# Interface mutations in a minibinder for a MarR family regulator

The binder covers a surface of helices, strands and loops on a MarR family transcriptional regulator from Actinomycetes. Small and polar side chains line much of the helical part, while arginines project from the strands and an adjoining loop.

Target sequence: MTAARSRRKHHDPDLEIFHLLRAVAVEYGLRQAAFAAEHGMHVTEVRALIRLLDAERAGVDATAGFLGAGLGLNSAGTTAVIDRLERLGLVSRVRDVHDRRRVLLKVEDRAKDLGWSYFGPLIDKTVAVLPGFDERETAAVRLFLQTALDALTSQQT

The starting design is a helical minibinder of 93 residues: MESESLKELKEELEDIIDQLAEIDDENDFFALEYFNNLIDSDFEGSSLEDLLENVRQALEYFEDDSSPDQRPAKKILKYLEKVIEEFIERENQ

Predicted complex (target, then binder):
Amino acid sequence: MTAARSRRKHHDPDLEIFHLLRAVAVEYGLRQAAFAAEHGMHVTEVRALIRLLDAERAGVDATAGFLGAGLGLNSAGTTAVIDRLERLGLVSRVRDVHDRRRVLLKVEDRAKDLGWSYFGPLIDKTVAVLPGFDERETAAVRLFLQTALDALTSQQT
Amino acid sequence: MESESLKELKEELEDIIDQLAEIDDENDFFALEYFNNLIDSDFEGSSLEDLLENVRQALEYFEDDSSPDQRPAKKILKYLEKVIEEFIERENQ
Repeated sequence: MTAARSRRKHHDPDLEIFHLLRAVAVEYGLRQAAFAAEHGMHVTEVRALIRLLDAERAGVDATAGFLGAGLGLNSAGTTAVIDRLERLGLVSRVRDVHDRRRVLLKVEDRAKDLGWSYFGPLIDKTVAVLPGFDERETAAVRLFLQTALDALTSQQT
Repeated sequence: MESESLKELKEELEDIIDQLAEIDDENDFFALEYFNNLIDSDFEGSSLEDLLENVRQALEYFEDDSSPDQRPAKKILKYLEKVIEEFIERENQ
């Protein structure tokens, strides 16, 4: 077997797209760690904040259970993260008006401003290319990313 | 018998949640949030020992809090710790 033949098998165009996704995920994680260090936060707190910001954007009620599931934390660990975010003025606990037994997590305006300082430059550089795509190209990107997300989250069960 | 003790403990937690839901004090939202999460996320598939460790971890957080704490949440956690310990002892007999 020649070295050229082995190289061709490792240059599958579809696999290269997955490798690129993996590289983006790695760099995204490194950026989260750098942001946490810059702001005197633990990386888990940054991940928690992002999950809560995403839930609010999606109109999803955020409970401690929702947050802990996304972070791989039990009830005690989740409570500790929420308390630290609350002490930073980024999150508050509020009673669910539809169920007095439930407590929801509210993202404060300071957290939204912090989120935009983190994501704004990335959005400016990446999202700007999407208007150049036609409807089918945009749908293909969305389908691939959603497929990858579903595959990763289904392995948690 | 998965667990007659776990069923009893869950009933105790549901009663605690009902009592906390009647209190309109934001300092108790921490306890309400923790107990709901414990039931919803950690009860299924846990042993009494796993739940005891979870409660003890939460108590350590309270005891490290520098602010004075006379809230019912801390007293309830200590009560729950004792209840779980008693259930473990009962099942070891």

All structures and binding effects described here come from computation, and none is an experimental measurement. Each round mutates the template, meaning the best design so far, and is judged against it. Residues belong to the binder unless labelled as the target's.

## The second helix against the target's helices and strands

Round 1 combines p.Phe29Leu and p.Glu33His. Phe29 rests on target Arg93, Val94 and Arg95, while Glu33 forms a salt bridge with target Arg93 and a hydrogen bond to target Thr79. The modelled interaction gets much weaker. The binder can no longer be placed reliably, and the mutations' effects cannot be separated.

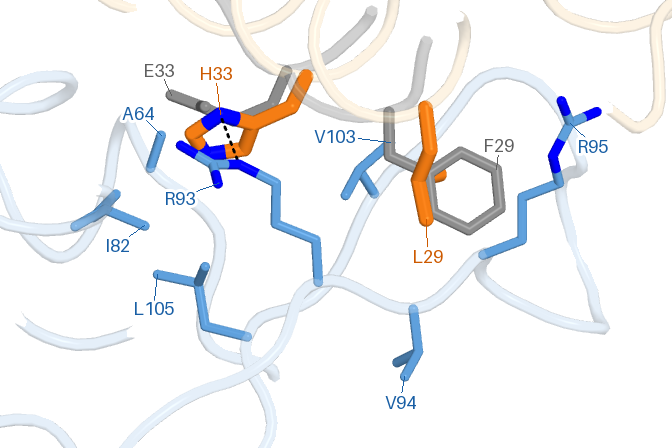
p.Phe29Leu and p.Glu33His near target Arg93, Val94 and Arg95, with old side chains gray, new ones orange and target residues blue. Throughout, dashed lines are the polar contacts of just the one model drawn; the text counts only contacts that most of the models share.

Round 2 tests p.Glu33Ser, replacing a glutamate that also touches target Ala64 and Val103. The variant underperforms in silico. Ser33 keeps only the contact with target Val103, which suggests that the position needs glutamate's reach, its charge or both.

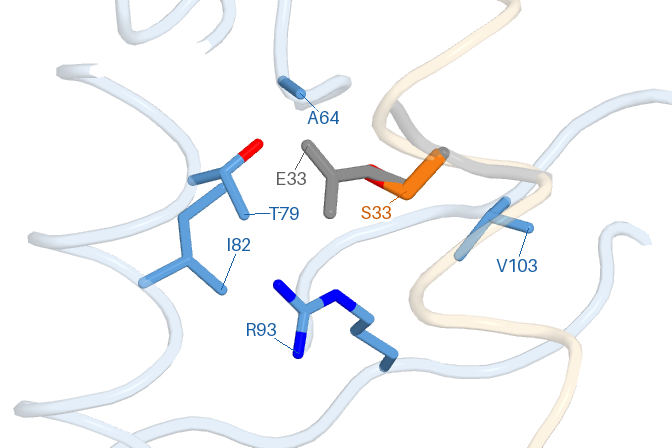
p.Glu33Ser among target Ala64, Thr79, Arg93 and Val103.

Round 3 pairs p.Phe30Met with p.Leu38Ile. Phe30 lies against target Thr79 and Arg93, and Leu38 against target Ser75. Predicted binding weakens. Met30 trades target Thr79 for target Asp83, Ile38 retains only a backbone hydrogen bond, and Glu33 loses its bond to target Thr79. Altered packing at either position could be responsible.

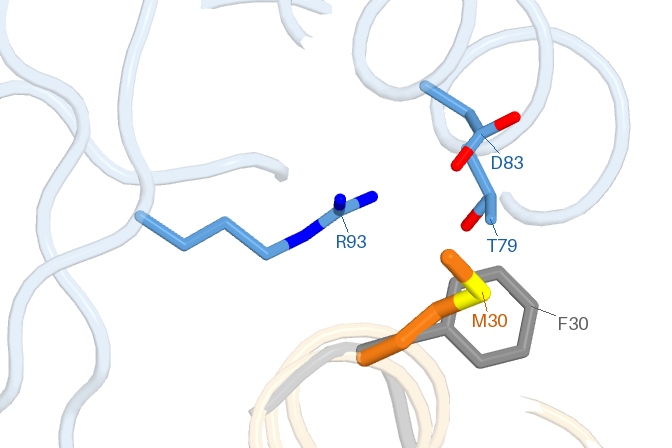
p.Phe30Met beside target Thr79, Asp83 and Arg93.

## The arginine patch and its surroundings

Round 4 introduces p.Glu14Asp in the first helix, where Glu14 forms a salt bridge with target Arg101. This design outperforms the template in silico and replaces it. Asp14 keeps the bridge, Glu33 gains packing against target Thr79 and Ile82, and Tyr34 reaches target Thr79. The shorter acid may let the second helix settle closer.

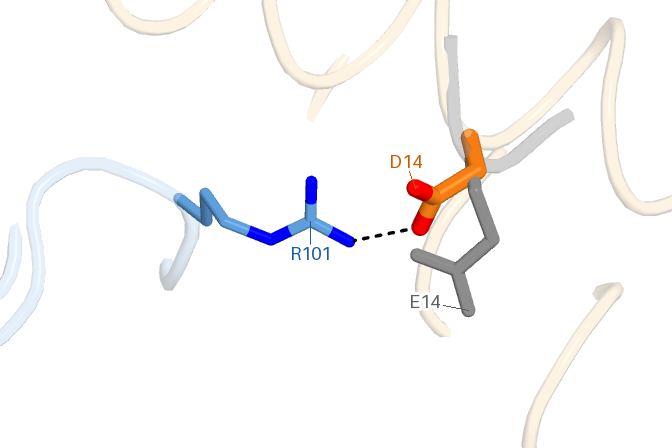
p.Glu14Asp next to target Arg101.

Round 5 makes p.Phe29Asn and p.Asn36Gln. Phe29 covers the target strand from Arg93 to Arg95, and Asn36 hydrogen-bonds to the backbone of target Arg101. The result is a far weaker modelled interaction. Asn29 bonds to target Arg95 and the backbone of target Arg93, whereas Gln36 only grazes target Arg101. That lost backbone bond may contribute, although this pair isolates neither mutation.

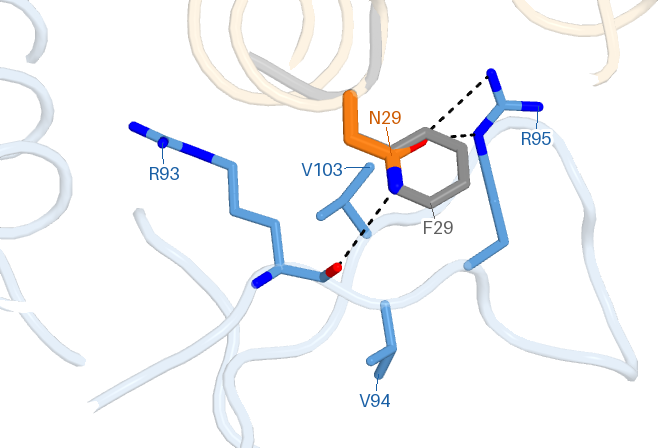
p.Phe29Asn against target Arg93, Val94 and Arg95.

In round 6, p.Asp24Thr changes a loop residue in marginal contact with target Arg95 and Arg100. In silico, it underperforms by a wide margin. The Thr24 backbone takes over Ile23's hydrogen bond to target Arg95, and Glu33 loses contact with target Thr79. Removing a negative charge near arginines is plausibly costly, since electrostatic attraction extends beyond direct contact.

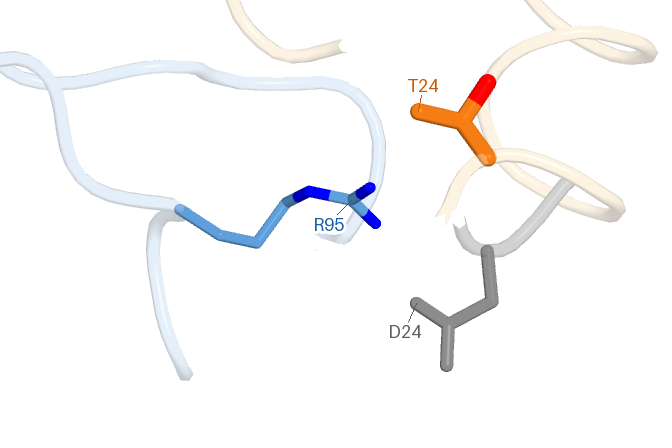
p.Asp24Thr near target Arg95, with the old binder laid onto the new pose.

Round 7 joins p.Ala21His and p.Tyr34Phe. Ala21 sits against target Arg100 and Arg101, its backbone bonded to target Arg95 and Arg100, while Tyr34 spans target Ser75, Ala76 and Thr79. Computed binding drops sharply. His21 loses the backbone bonds, Phe34 touches only target Ser75, and Glu33 parts from target Thr79 and Ile82. Histidine's bulk or the missing hydroxyl could disturb the fit.

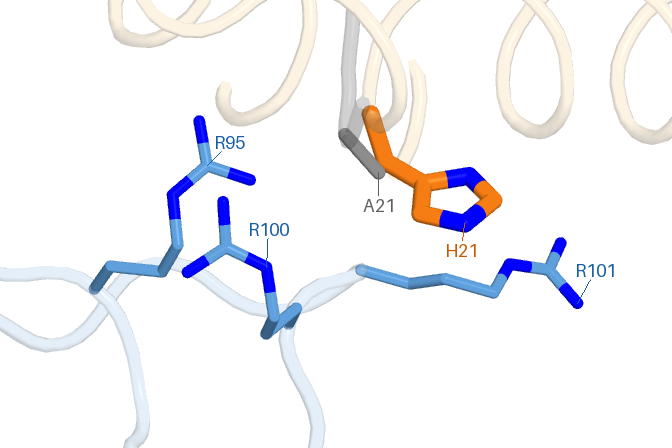
p.Ala21His beside target Arg95, Arg100 and Arg101.

## Contacts across the target's helices, strands and loops

Round 8 applies p.Glu33Ser with p.Asn54Asp. Glu33 bridges to target Arg93 amid target Ala64, Thr79, Ile82 and Val103, and Asn54, in the third helix, hydrogen-bonds to target Ser75 and Ala76. The pair underperforms heavily in silico. Ser33 again touches only target Val103, and although Asp54 bonds to the target backbone, Asp42 loses contacts nearby. Both mutations may contribute.

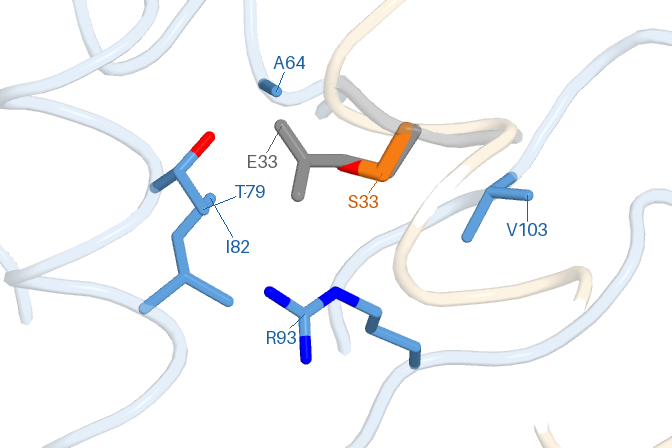
p.Glu33Ser with target Thr79, Ile82, Arg93 and Val103.

Round 9 brings p.Asp18Gln and p.Gln70Leu. Asp18 forms a salt bridge with target Arg101, and Gln70, in the fourth helix, hydrogen-bonds to target Asp83. The modelled interaction becomes much weaker. Gln18 scarcely meets target Arg101 and Leu70 has no persistent partner, so either lost polar contact could explain the decline.

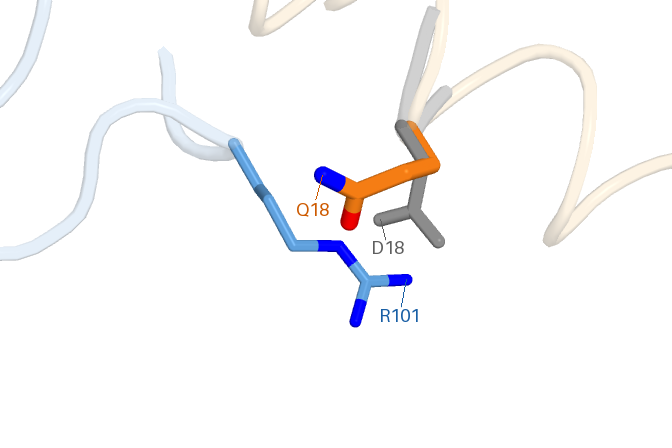
p.Asp18Gln next to target Arg101.

Round 10 couples p.Phe29Asn with p.Arg71Phe. Phe29 lies along the target strand, while Arg71, in the fourth helix, makes no lasting target contact. The modelled interaction gets stronger, and both mutations join Asp14 in the template. Asn29 hydrogen-bonds to target Arg95 and the backbone of target Arg93. Target Arg95 also meets Leu32 and switches from the Ala21 and Ile23 backbones to that of Asp25. An amide may suit this strand, but Asn29 makes the same bonds in round 5, so it cannot take sole credit. Phe71 stays off the interface, leaving any contribution from it unexplained.

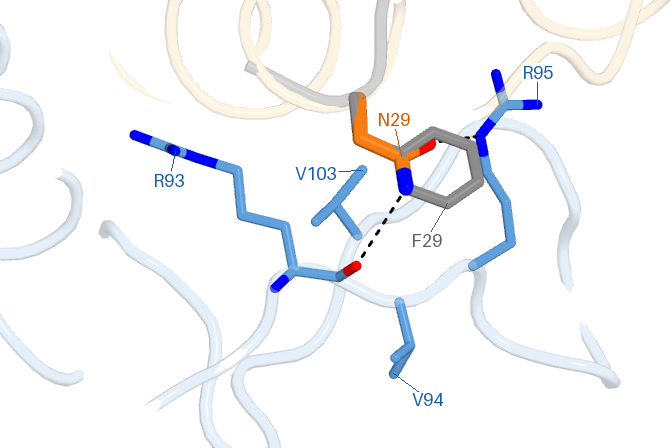
p.Phe29Asn alongside target Arg93, Arg95 and Val103.

Round 11 tries p.Leu32Met and p.Asn37Ser. Leu32 contacts target Arg95 and Val103, and Asn37 contacts target Ala64 and Ser75. The design underperforms the new template in silico. Met32 additionally reaches target Arg101, but Ser37 hardly touches the target, and Asp65 approaches the like-charged target Asp83. Lost packing or charge repulsion may outweigh the added contact.

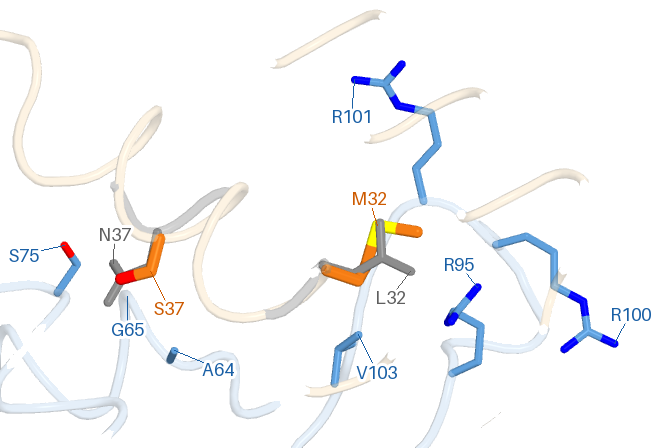
p.Leu32Met and p.Asn37Ser with target Ala64, Ser75, Arg95 and Val103.

Round 12 isolates p.Asn36Gln, at the residue bonded to the backbone of target Arg101. Binding is predicted to weaken. Gln36 loses that bond, as in round 5, suggesting that an extra methylene carries the amide out of position.

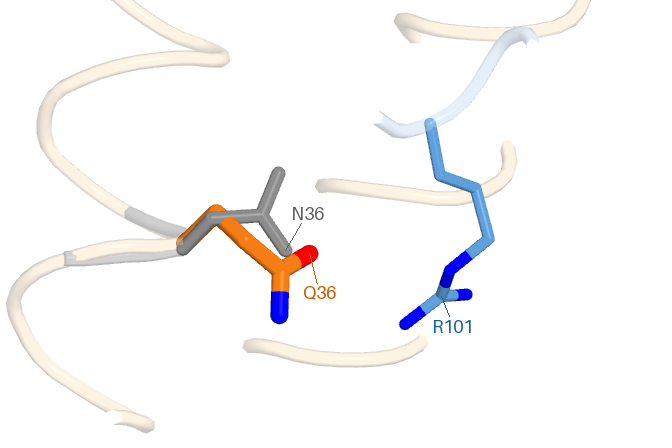
p.Asn36Gln near target Arg101.

## The surface around target Ser75 and Gly65

Round 13 examines p.Asn54Asp alone, where Asn54 bonds to target Ser75 and the backbone of target Ala76. A large loss in the modelled interaction follows. Asp54 bonds to target Asn74 instead, and farther away Asp24, Asp25 and Asn29 lose polar contacts with the target strand. Aspartate adds a charge and lacks the amide's hydrogen bond donor, which may shift the whole binder.

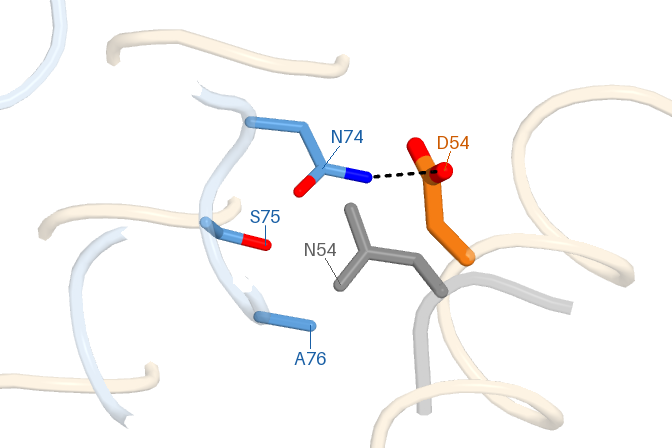
p.Asn54Asp beside target Asn74, Ser75 and Ala76.

Round 14 combines p.Asn37Ser and p.Asn54Asp, replacing asparagines that both contact target Ser75. This variant greatly underperforms in silico. Neither new residue does more than brush the target, and the same strand contacts disappear as in round 13. Given that round, Asp54 probably suffices to explain the loss.

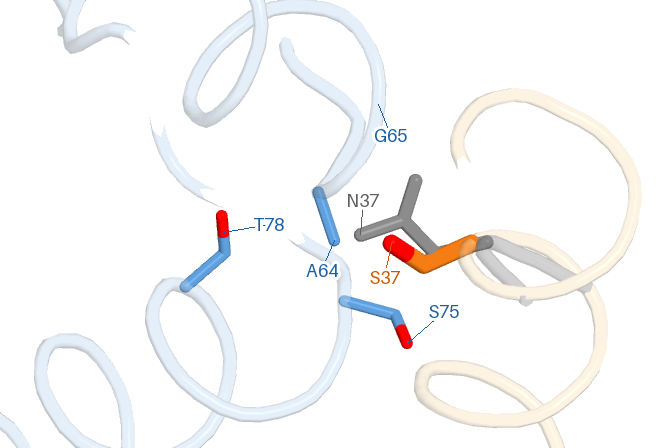
p.Asn37Ser among target Ala64, Gly65, Ser75 and Thr78.

Round 15 makes p.Ser41Asn in the second helix, where Ser41 lightly touches target Gly65. The modelled interaction gets weaker. Asn41 is just as peripheral, so the contacts offer no explanation.

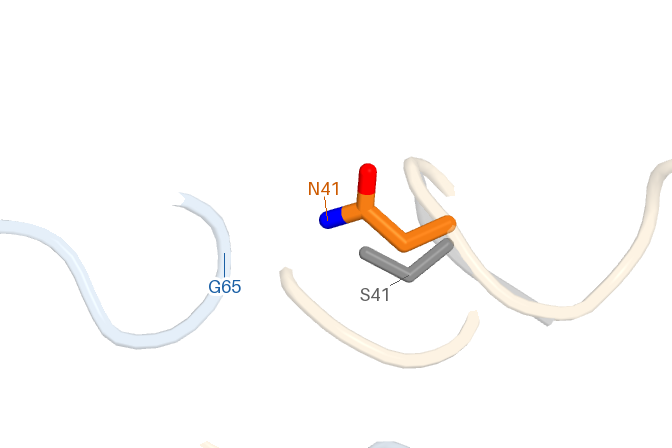
p.Ser41Asn near target Gly65.

Round 16 pairs p.Leu38Ile with p.Ser41Asn, at residues that only skim target Ser75 and Gly65, respectively. In silico, the design falls far behind the template. The Ile38 backbone bonds to target Ser75, Asn41 remains marginal, and Glu33 loses packing against target Thr79. Beta-branched isoleucine may fit this helix poorly, consistent with round 3, though neither round tests it alone.

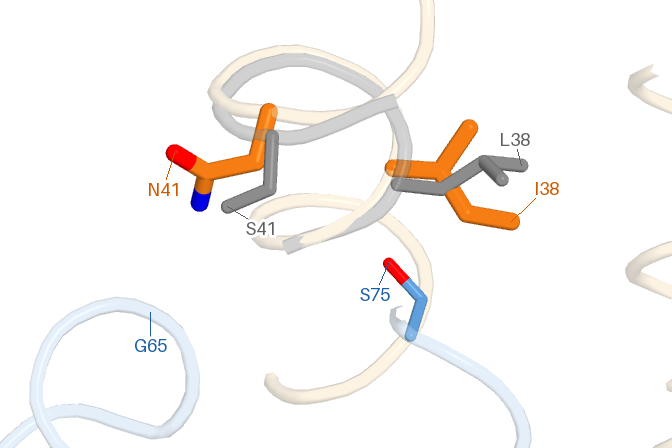
p.Leu38Ile and p.Ser41Asn beside target Gly65 and Ser75.

## The resulting interface

The best design comes from round 10 and carries p.Glu14Asp, p.Phe29Asn and p.Arg71Phe. It far outperforms the starting design in silico, and its interface is predicted with confidence.

Final sequence: MESESLKELKEELDDIIDQLAEIDDENDNFALEYFNNLIDSDFEGSSLEDLLENVRQALEYFEDDSSPDQFPAKKILKYLEKVIEEFIERENQ

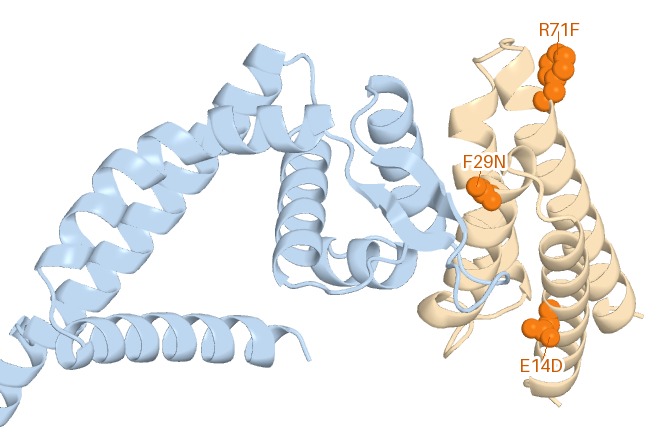
The final complex, with the target pale blue, the binder pale orange and side chains that differ from the start as orange spheres.

The predictions favor a binder that meets this target's arginines with acids. Asp14 and Asp18 pair with target Arg101, Asp24 with target Arg95 and Arg100, and Asp65 with target Arg87. Length matters as well as charge: aspartate is preferred at position 14, whereas glutamate at 33 reaches target Arg93 and Thr79 while packing against target Ile82 and Val103.

Along the target's backbone and small residues, the models favor short neutral amides at Asn36, Asn37 and Asn54, and at Asn29 when accompanied by Phe71. Phe30, Leu32 and Tyr34 supply packing, and the small Ala21 fits against target Arg101, although these positions are tested only in paired mutations.

The predictions argue against removing the acid at 24 or 33, lengthening Asn36, making position 54 acidic, or putting asparagine at 41. Even conservative substitutions can weaken modelled binding, often with contacts lost far from the mutated residue.